Biochemist: Which surface of this bacterial YCII-related domain-containing protein does the nanobody cover? Here are the sequences.

Target: MNEYALIMRHEDGTKIASPEQMQIWMKQTMDWIGSIAAQNKFVSGTGLPFDDALVVHSNNMVTNGPFGEIKETIGGFVIVKAESAHEAAEFAKGCPVLQGEGNTMEVRRIAKNDGTHQKFKRPL

Starting nanobody: QVQLQESGGGLVQAGGSLRLSCVASGRSISDSSMVWFRQAPGKERKFVAAIFTGKIKYAESVKGRFTISRDNAKNTVHLQMNSLKPEDTAVYYCHSVQKYDFGAYWGKGTQVTVSS

Backbone model:
Amino acid sequence: MNEYALIMRHEDGTKIASPEQMQIWMKQTMDWIGSIAAQNKFVSGTGLPFDDALVVHSNNMVTNGPFGEIKETIGGFVIVKAESAHEAAEFAKGCPVLQGEGNTMEVRRIAKNDGTHQKFKRPL
Amino acid sequence: QVQLQESGGGLVQAGGSLRLSCVASGRSISDSSMVWFRQAPGKERKFVAAIFTGKIKYAESVKGRFTISRDNAKNTVHLQMNSLKPEDTAVYYCHSVQKYDFGAYWGKGTQVTVSS
């Protein structure tokens, strides 16, 4: 059993949807999370609001965030238990964020603190 | 931060009834997901029942015997357990995933023991 991040990439919903539509979307998201939790496979998650965001660059320059193009910006993530990335991707298919054209869910395995080590990247 | 406290467990003979309660403090549960799990000694935690925004789900083994409900005014979720069987013996846990921060919270559990 591994843990996977399901990363939501979308545009700022507050700029494209009514407050009523935002509430519908949130209820659908909570139902989706609840279905994973009912399988005892939900670990945690968080939303990442688009306001109060900055990008720090390798030259120490700080620019307004969030990072990325429209619909490529990370808007939140959840962590789930799965036997494989393919199983985790099946969970991700149910996320309401995918109702938006061009939005994505990126599936990434979380490193374990049980003898599984990530190799450090070499400098460029 | 949410704290969950289960109560209502105990010893009961087969065919009897118990009503479990899960009281939340810190935040409202009105828009959260609320799930009951149970864990028998040496077994994995197993799904029992869930109540979401307006949807209710039950494990097949408890359908028709158990009823989940939510009292938003008291910030409480209940599990009415009827026609109890020895195989229902377990520690029962309340679980919540909160709206907004998606925080996952667990209660400490309440023991249910069903004697034959």
């Amino acid at each position: 059993m591994n843990e996977y991040a399901l990363i939501m990439r979308h545009e700022d919903g507050t700029k494209i949807a009514s407050p009523e539509q935002m509430q519908i979307w949130m209820k659908q998201t909570m139902d989706w999370i609840g279905s994973i939790a009912a399988q005892n496979k939900f670990v945690s998650g968080t939303g990442l609001p688009f306001d109060d965001a900055l990008v720090v660059h390798s030259n120490n320059m700080v620019t307004n965030g969030p990072f990325g193009e429209i619909k490529e910006t990370i808007g939140g993530f959840v962590i789930v238990k799965a036997e494989s990335a393919h199983e985790a991707a099946e969970f991700a298919k149910g996320c309401p964020v995918l109702q938006g054209e061009g939005n994505t869910m990126e599936v990434r395995r979380i490193a374990k603190n049980d003898g599984t080590h990530q190799k450090f990247k070499r400098p460029l | 931060q949410v704290q969950l406290q289960e109560s209502g467990g105990g010893l009961v003979q087969a065919g009897g009834s118990l009503r479990l309660s899960c009281v939340a403090s810190g935040r409202s549960i009105s828009d959260s997901s609320m799930v009951w799990f149970r864990q028998a000694p040496g077994k994995e935690r197993k799904f029992v029942a869930a109540i979401f925004t307006g949807k209710i789900k039950y494990a097949e083994s408890v359908k028709g015997r158990f009823t989940i409900s939510r009292d938003n005014a008291k910030n409480t979720v209940h599990l009415q357990m009827n026609s109890l069987k020895p195989e229902d013996t377990a520690v029962y846990y309340c679980h919540s995933v909160q709206k907004y921060d998606f925080g996952a919270y667990w209660g400490k559990g309440t023991q249910v023991t069903v004697s034959s």

Structural biologist: It covers one face of a helix, including target Met26, Lys27, Met30, Asp31 and Ile33, and reaches past Phe42 to a strand carrying Gly45 and Thr46. The binder's CDR2 lies on the helix, CDR3 spans helix and strand, and framework Phe37 and Phe47 meet target Ala38. Numbering is sequential along each chain, with no antibody scheme. All structures and binding effects here are computed from modelled interfaces, not measured.

Biochemist: How does K55Q+D101S compare with the starting nanobody?

Structural biologist: It is predicted to be tolerated, with no real change. Neither lysine nor glutamine at CDR2 position 55 holds a steady contact, and Ser101 in CDR3, like the aspartate, only grazes target Gly45 and Thr46. The starting design remains the current lead.

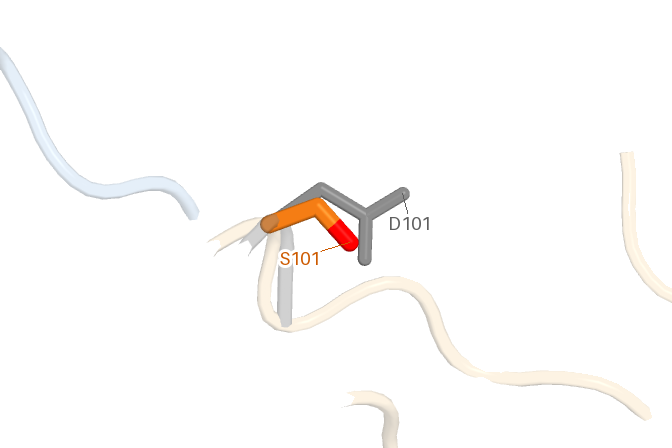
D101S, with no target residue near enough to draw; close-ups show old side chains in gray, new ones in orange and target residues in blue. Throughout, dashed lines are the polar contacts of just the one model drawn; the description keeps to bonds found in a majority of the models.

Biochemist: What about Q98M in CDR3?

Structural biologist: That is expected to enhance affinity, and it becomes the current lead. Methionine is less polar than glutamine, but both merely brush target Met30, so the contacts don't explain the gain.

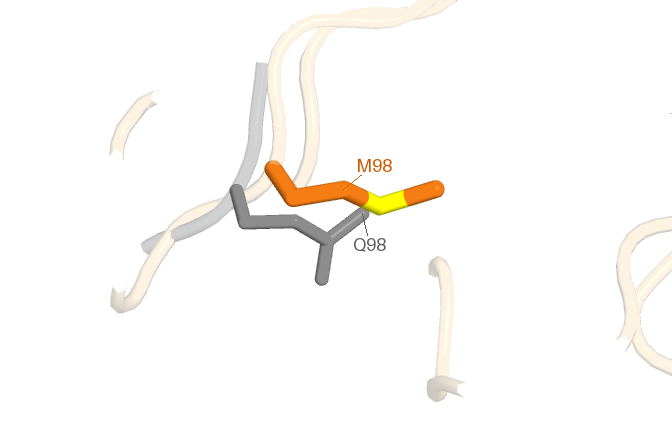
Q98M, with no target residue close enough to be drawn.

Biochemist: And F52G+V97L on that background?

Structural biologist: The mutant is predicted to bind much more weakly. In the current lead, CDR2 Phe52 rests on target Asp31 and Gly34, and CDR3 Val97 on target Ile33 and Phe42. Glycine removes a ring and leucine adds bulk, but with no reliable complex modelled, either could be responsible.

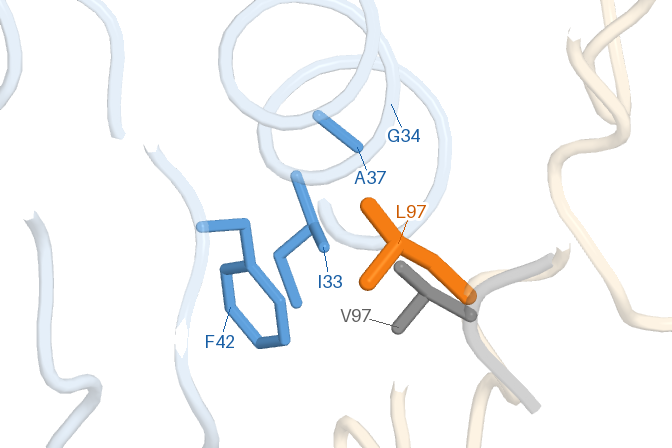
V97L laid onto the earlier design's pose, with target Ile33, Gly34, Ala37 and Phe42.

Biochemist: How does T53S+D101E fare?

Structural biologist: It is expected to reduce affinity sharply, and its placement is uncertain. CDR2 Thr53 lies against target Lys27 and hydrogen-bonds to target Asp31 through both backbone and side chain. Serine keeps the hydroxyl but lacks the methyl, while glutamate lengthens a side chain that only skims target Gly45. Their effects can't be separated.

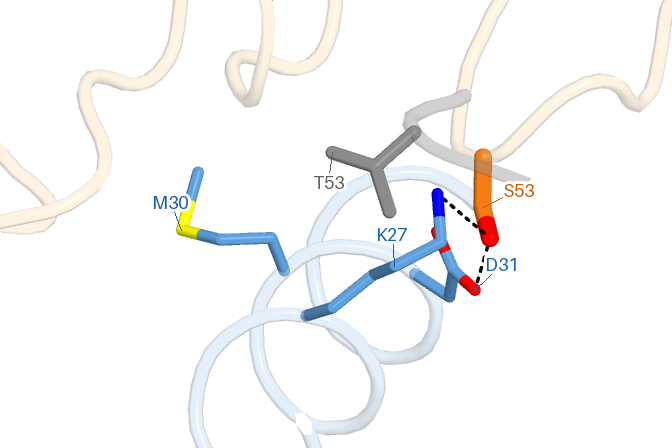
T53S with target Lys27, Met30 and Asp31.

Biochemist: What does T53K do alone?

Structural biologist: It is predicted to be very damaging, with no dependable binding position. Lysine could in principle pair with target Asp31, but I infer that it is too long for threonine's place, and its charge may be unwelcome beside target Lys27.

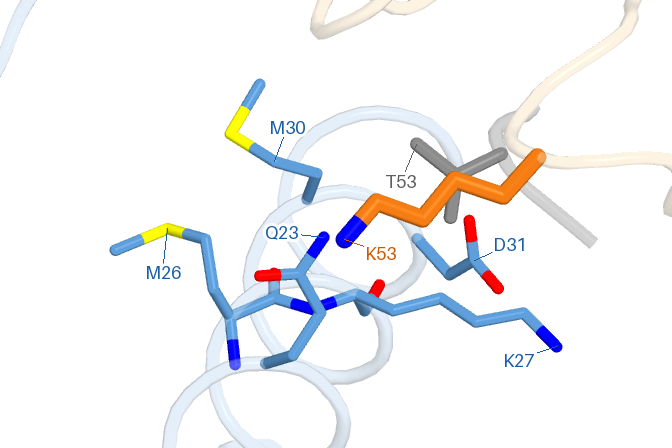
T53K laid onto the earlier design's pose, with target Met26, Lys27, Met30 and Asp31.

Biochemist: Back in CDR3, what about F102V?

Structural biologist: This is predicted to impair binding severely, and the model cannot place the mutant reliably. The binder's Phe102 bridges target Met30 and Ile33 on the helix and Gly45 and Thr46 on the strand. Valine is hydrophobic too, but probably too short to span them.

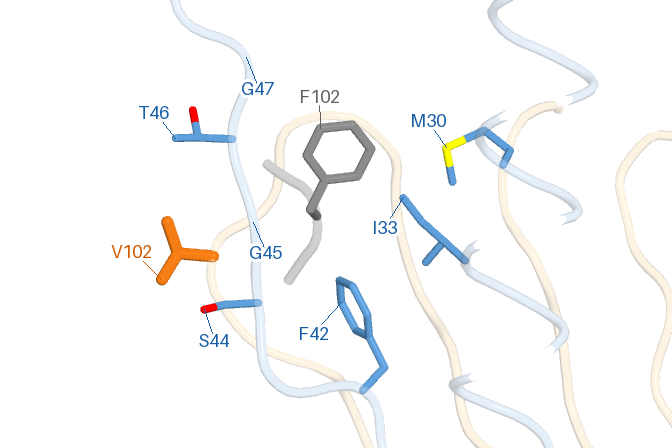
F102V laid onto the earlier design's pose, with target Met30, Ile33, Gly45 and Thr46.

Biochemist: And its neighbor, with D101P?

Structural biologist: That mutant is predicted to bind far more weakly, with an uncertain pose. The binder's Asp101 hardly reaches target Gly45, so lost contacts explain little. Since serine was tolerated here alongside K55Q, I suspect proline's backbone restriction matters more than the missing charge.

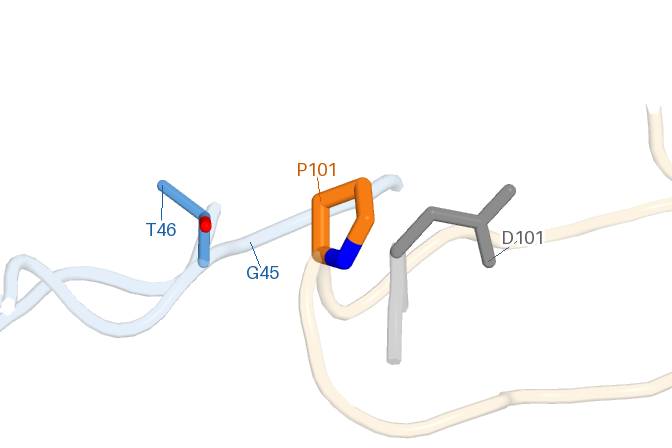
D101P with target Gly45 and Thr46.

Biochemist: What happens with F102S?

Structural biologist: It is expected to reduce affinity. Ser102 stays against target Gly45 and Thr46 and hydrogen-bonds to the Gly45 backbone, but gives up the ring's contacts with target Met30 and Ile33. The polar bonds apparently don't repay that loss, and the current lead still carries only Q98M.

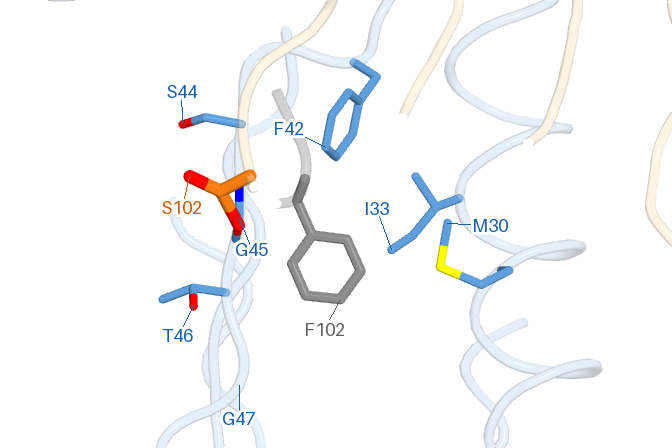
F102S with target Met30, Ile33, Gly45 and Thr46.

Biochemist: How about G54I+K99P?

Structural biologist: The pair is expected to enhance affinity greatly and joins Q98M in the current lead. CDR2 Gly54 scarcely met target Asp31, whereas Ile54 lies against target Lys27, Gln28 and Asp31, with a backbone hydrogen bond to the last. CDR3 Pro99 keeps lysine's contact with target Met26 and adds Met30. Backbone hydrogen bonds also appear from binder Lys55 to target Asp31 and from binder Tyr100 to target Gly47. Added nonpolar contact and a stiffer loop may help, though neither replacement can be credited alone.

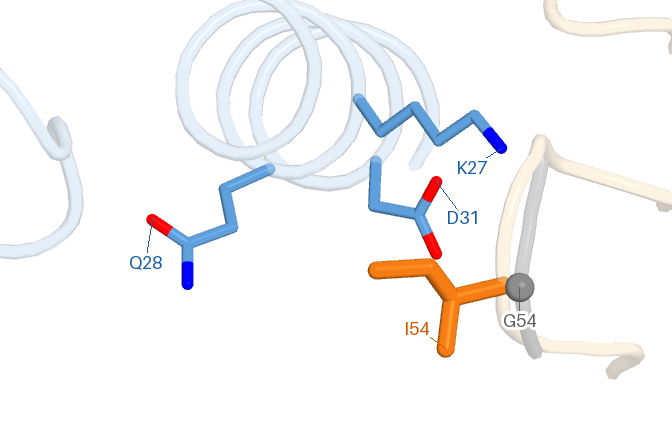
G54I with target Lys27, Gln28 and Asp31.

Biochemist: From there, what does T53R+M98W do?

Structural biologist: It is predicted to be highly damaging, and no trustworthy complex emerges. The binder's Thr53 now fits against target Lys27 and Met30 while bonding to Asp31, and Met98 only brushes Met30. Arginine may share lysine's problems of length and charge, but the bulky tryptophan could contribute.

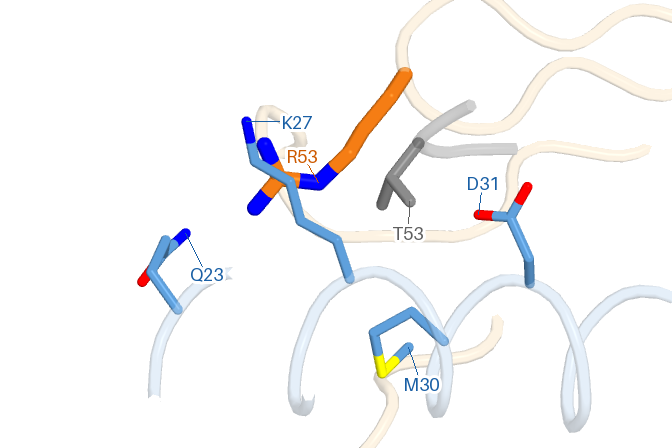
T53R laid onto the earlier design's pose, with target Gln23, Lys27, Met30 and Asp31.

Biochemist: And F102S in this newer background?

Structural biologist: Here it is predicted to bind much more weakly. The binder's Phe102 now also reaches target Thr29 and Val78, whereas serine just grazes target Ser44 and Gly45. In CDR2, Thr53 loses target Lys27, and Lys55 its bond to target Asp31, suggesting that the ring helps seat the whole nanobody.

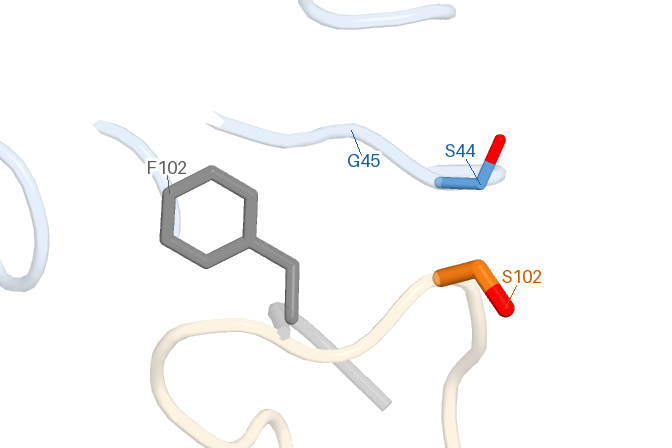
F102S with target Ser44 and Gly45, the old binder laid onto the new pose.

Biochemist: What about F52N in CDR2?

Structural biologist: It is expected to reduce affinity substantially. Asparagine hydrogen-bonds to target Asp31, and binder Lys55 gains a salt bridge there, but the ring's contacts with target Gly34 and Ser35 disappear, as do binder Thr53's hydrogen bonds to Lys27 and Asp31. Glycine leaves a flat patch on the helix, which probably suits a ring better than an amide.

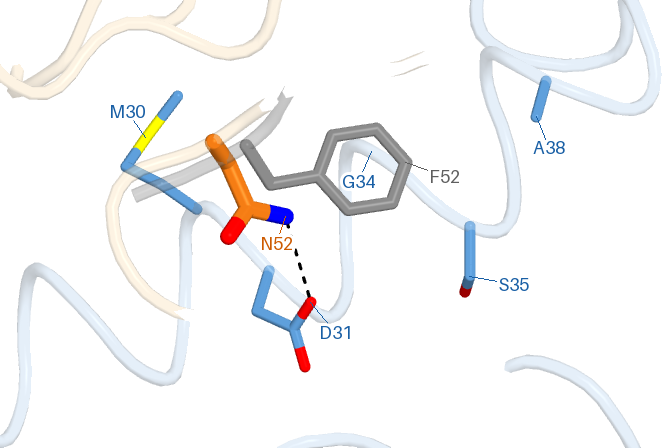
F52N with target Asp31, Gly34 and Ser35.

Biochemist: How does S32N+F102W compare?

Structural biologist: It is predicted to impair binding badly. CDR1 position 32 has no steady contact before or after. Trp102 keeps phenylalanine's partners and adds target Met8 and Gly47, and the binder's own Asp31 gains a salt bridge to target Lys27. However, binder Ser33 loses its bond to the target Met30 backbone, and binder Thr53 leaves Lys27. The larger ring may shift the nanobody, though Asn32 could too.

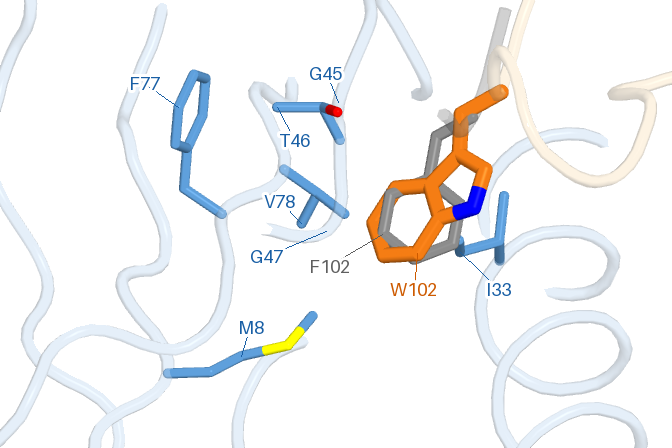
F102W with target Met8, Ile33, Gly47, Phe77 and Val78.

Biochemist: And S32V+F102Y?

Structural biologist: This mutant is also predicted to bind far more weakly. Val32 makes no lasting contact, and Tyr102 keeps most of phenylalanine's partners but loses target Thr29. Binder Ser33 and Thr53 lose their bonds to the helix backbone, and Ile54 no longer rests on target Asp31. A hydroxyl may suit this largely nonpolar site poorly, but Val32 can't be ruled out.

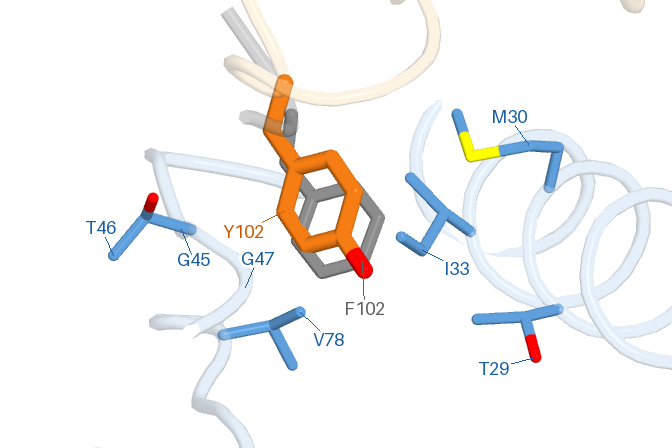
F102Y with target Thr29, Met30, Ile33 and Val78.

Biochemist: What is the outlook for V35G+F52Y?

Structural biologist: It is expected to reduce affinity steeply, and its position on the target is unresolved. Glycine removes the CDR1 side chain that meets target Ala38, while tyrosine adds a hydroxyl to the ring covering target Asp31, Gly34 and Ser35. Either might spoil the fit.

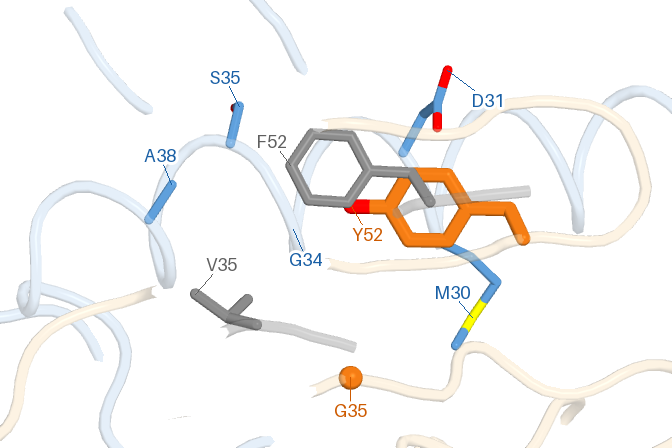
F52Y and V35G with target Asp31, Gly34, Ser35 and Ala38.

Biochemist: What about T53P?

Structural biologist: It is predicted to be advantageous and is carried into the current lead. Proline stays against target Lys27 and Met30 but forfeits threonine's hydrogen bonds to Asp31 and the Lys27 backbone, so those are evidently dispensable here. Its compact ring may fill the space while steadying CDR2, which serine, lysine and arginine would not do.

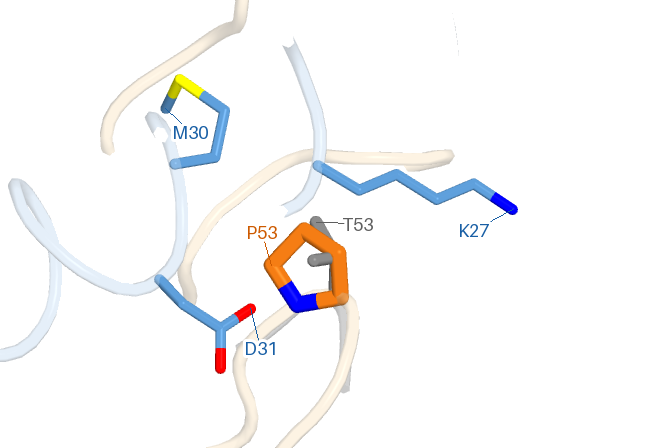
T53P with target Lys27, Met30 and Asp31.

Biochemist: And S33G in CDR1?

Structural biologist: That is predicted to impair binding. Serine hydrogen-bonds to the backbone of target Met30, which glycine only skims, and framework Phe37 loses touch with target Asn40. The hydroxyl seems to help hold the binder against the helix, so Ser33 stays.

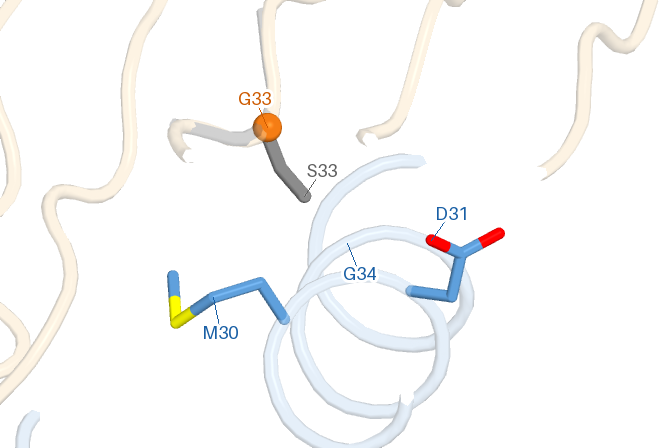
S33G with target Met30, Asp31 and Gly34.

Biochemist: What does Y100W do in CDR3?

Structural biologist: It is expected to leave affinity about the same, and it is not kept. Like tyrosine, tryptophan rests on target Met26 and pairs its backbone with target Gly47. It also reaches target Met22, without evident benefit.

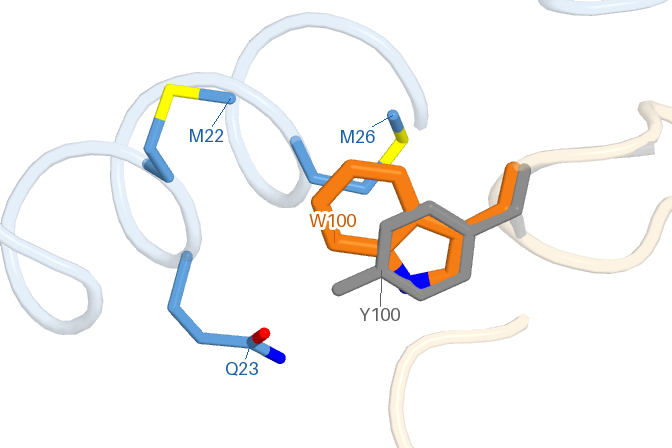
Y100W with target Met22, Gln23 and Met26.

Biochemist: How does V97Y+Y100S fare?

Structural biologist: It is predicted to be severely damaging, with no convincing pose. The binder's Val97 nestles among target Met30, Ile33 and Phe42, where tyrosine may be too large, and Ser100 lacks the ring that covered target Met26. Either or both could account for it.

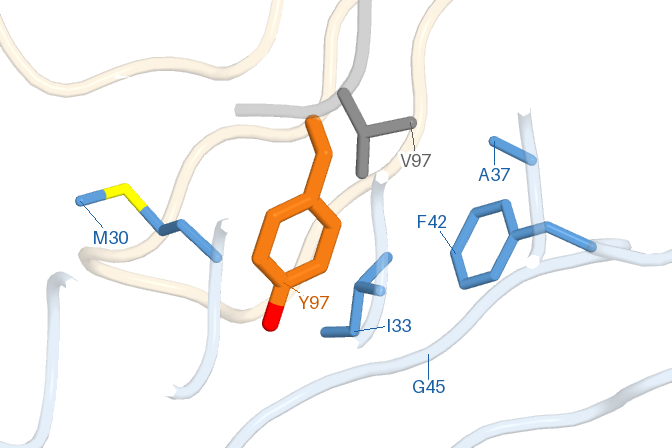
V97Y laid onto the earlier design's pose, with target Met30, Ile33, Ala37 and Phe42.

Biochemist: Which design comes out best overall?

Structural biologist: The one carrying T53P+G54I+Q98M+K99P. It is predicted to bind much more tightly than the starting nanobody, with a confidently modelled interface.

Its sequence is: QVQLQESGGGLVQAGGSLRLSCVASGRSISDSSMVWFRQAPGKERKFVAAIFPIKIKYAESVKGRFTISRDNAKNTVHLQMNSLKPEDTAVYYCHSVMPYDFGAYWGKGTQVTVSS

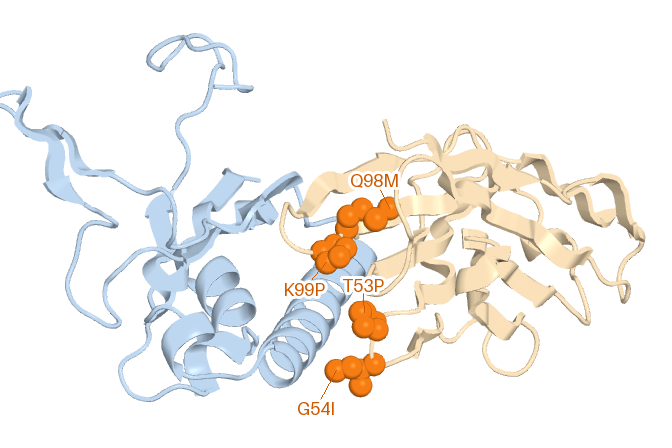
The final complex, with the target in pale blue, the binder in pale orange and the side chains that differ from the start as orange spheres.

Biochemist: So what does this target want from a binder?

Structural biologist: The predictions favor closely fitted nonpolar side chains along the helix. In CDR3, they favor Phe102 between helix and strand, Val97 against target Ile33 and Phe42, and tyrosine or tryptophan at 100 over target Met26. Met98 is preferred for reasons the contacts don't reveal. In CDR2, they favor Phe52 over target Gly34 and compact Pro53 against target Lys27 and Met30, while Ile54 and CDR3 Pro99 are supported as a pair. Polar anchoring comes from binder Ser33 to the target Met30 backbone, and from the binder's backbone to target Asp31 and Gly47.

They argue against shrinking binder position 102, putting a long positive side chain at 53 or proline at 101, and removing the Ser33 hydroxyl. Larger side chains at 97 and 102 look risky, although they appear only alongside other replacements. Above all, at binder positions 52 and 102, the predictions favor keeping the phenyl ring over trading it for new hydrogen bonds.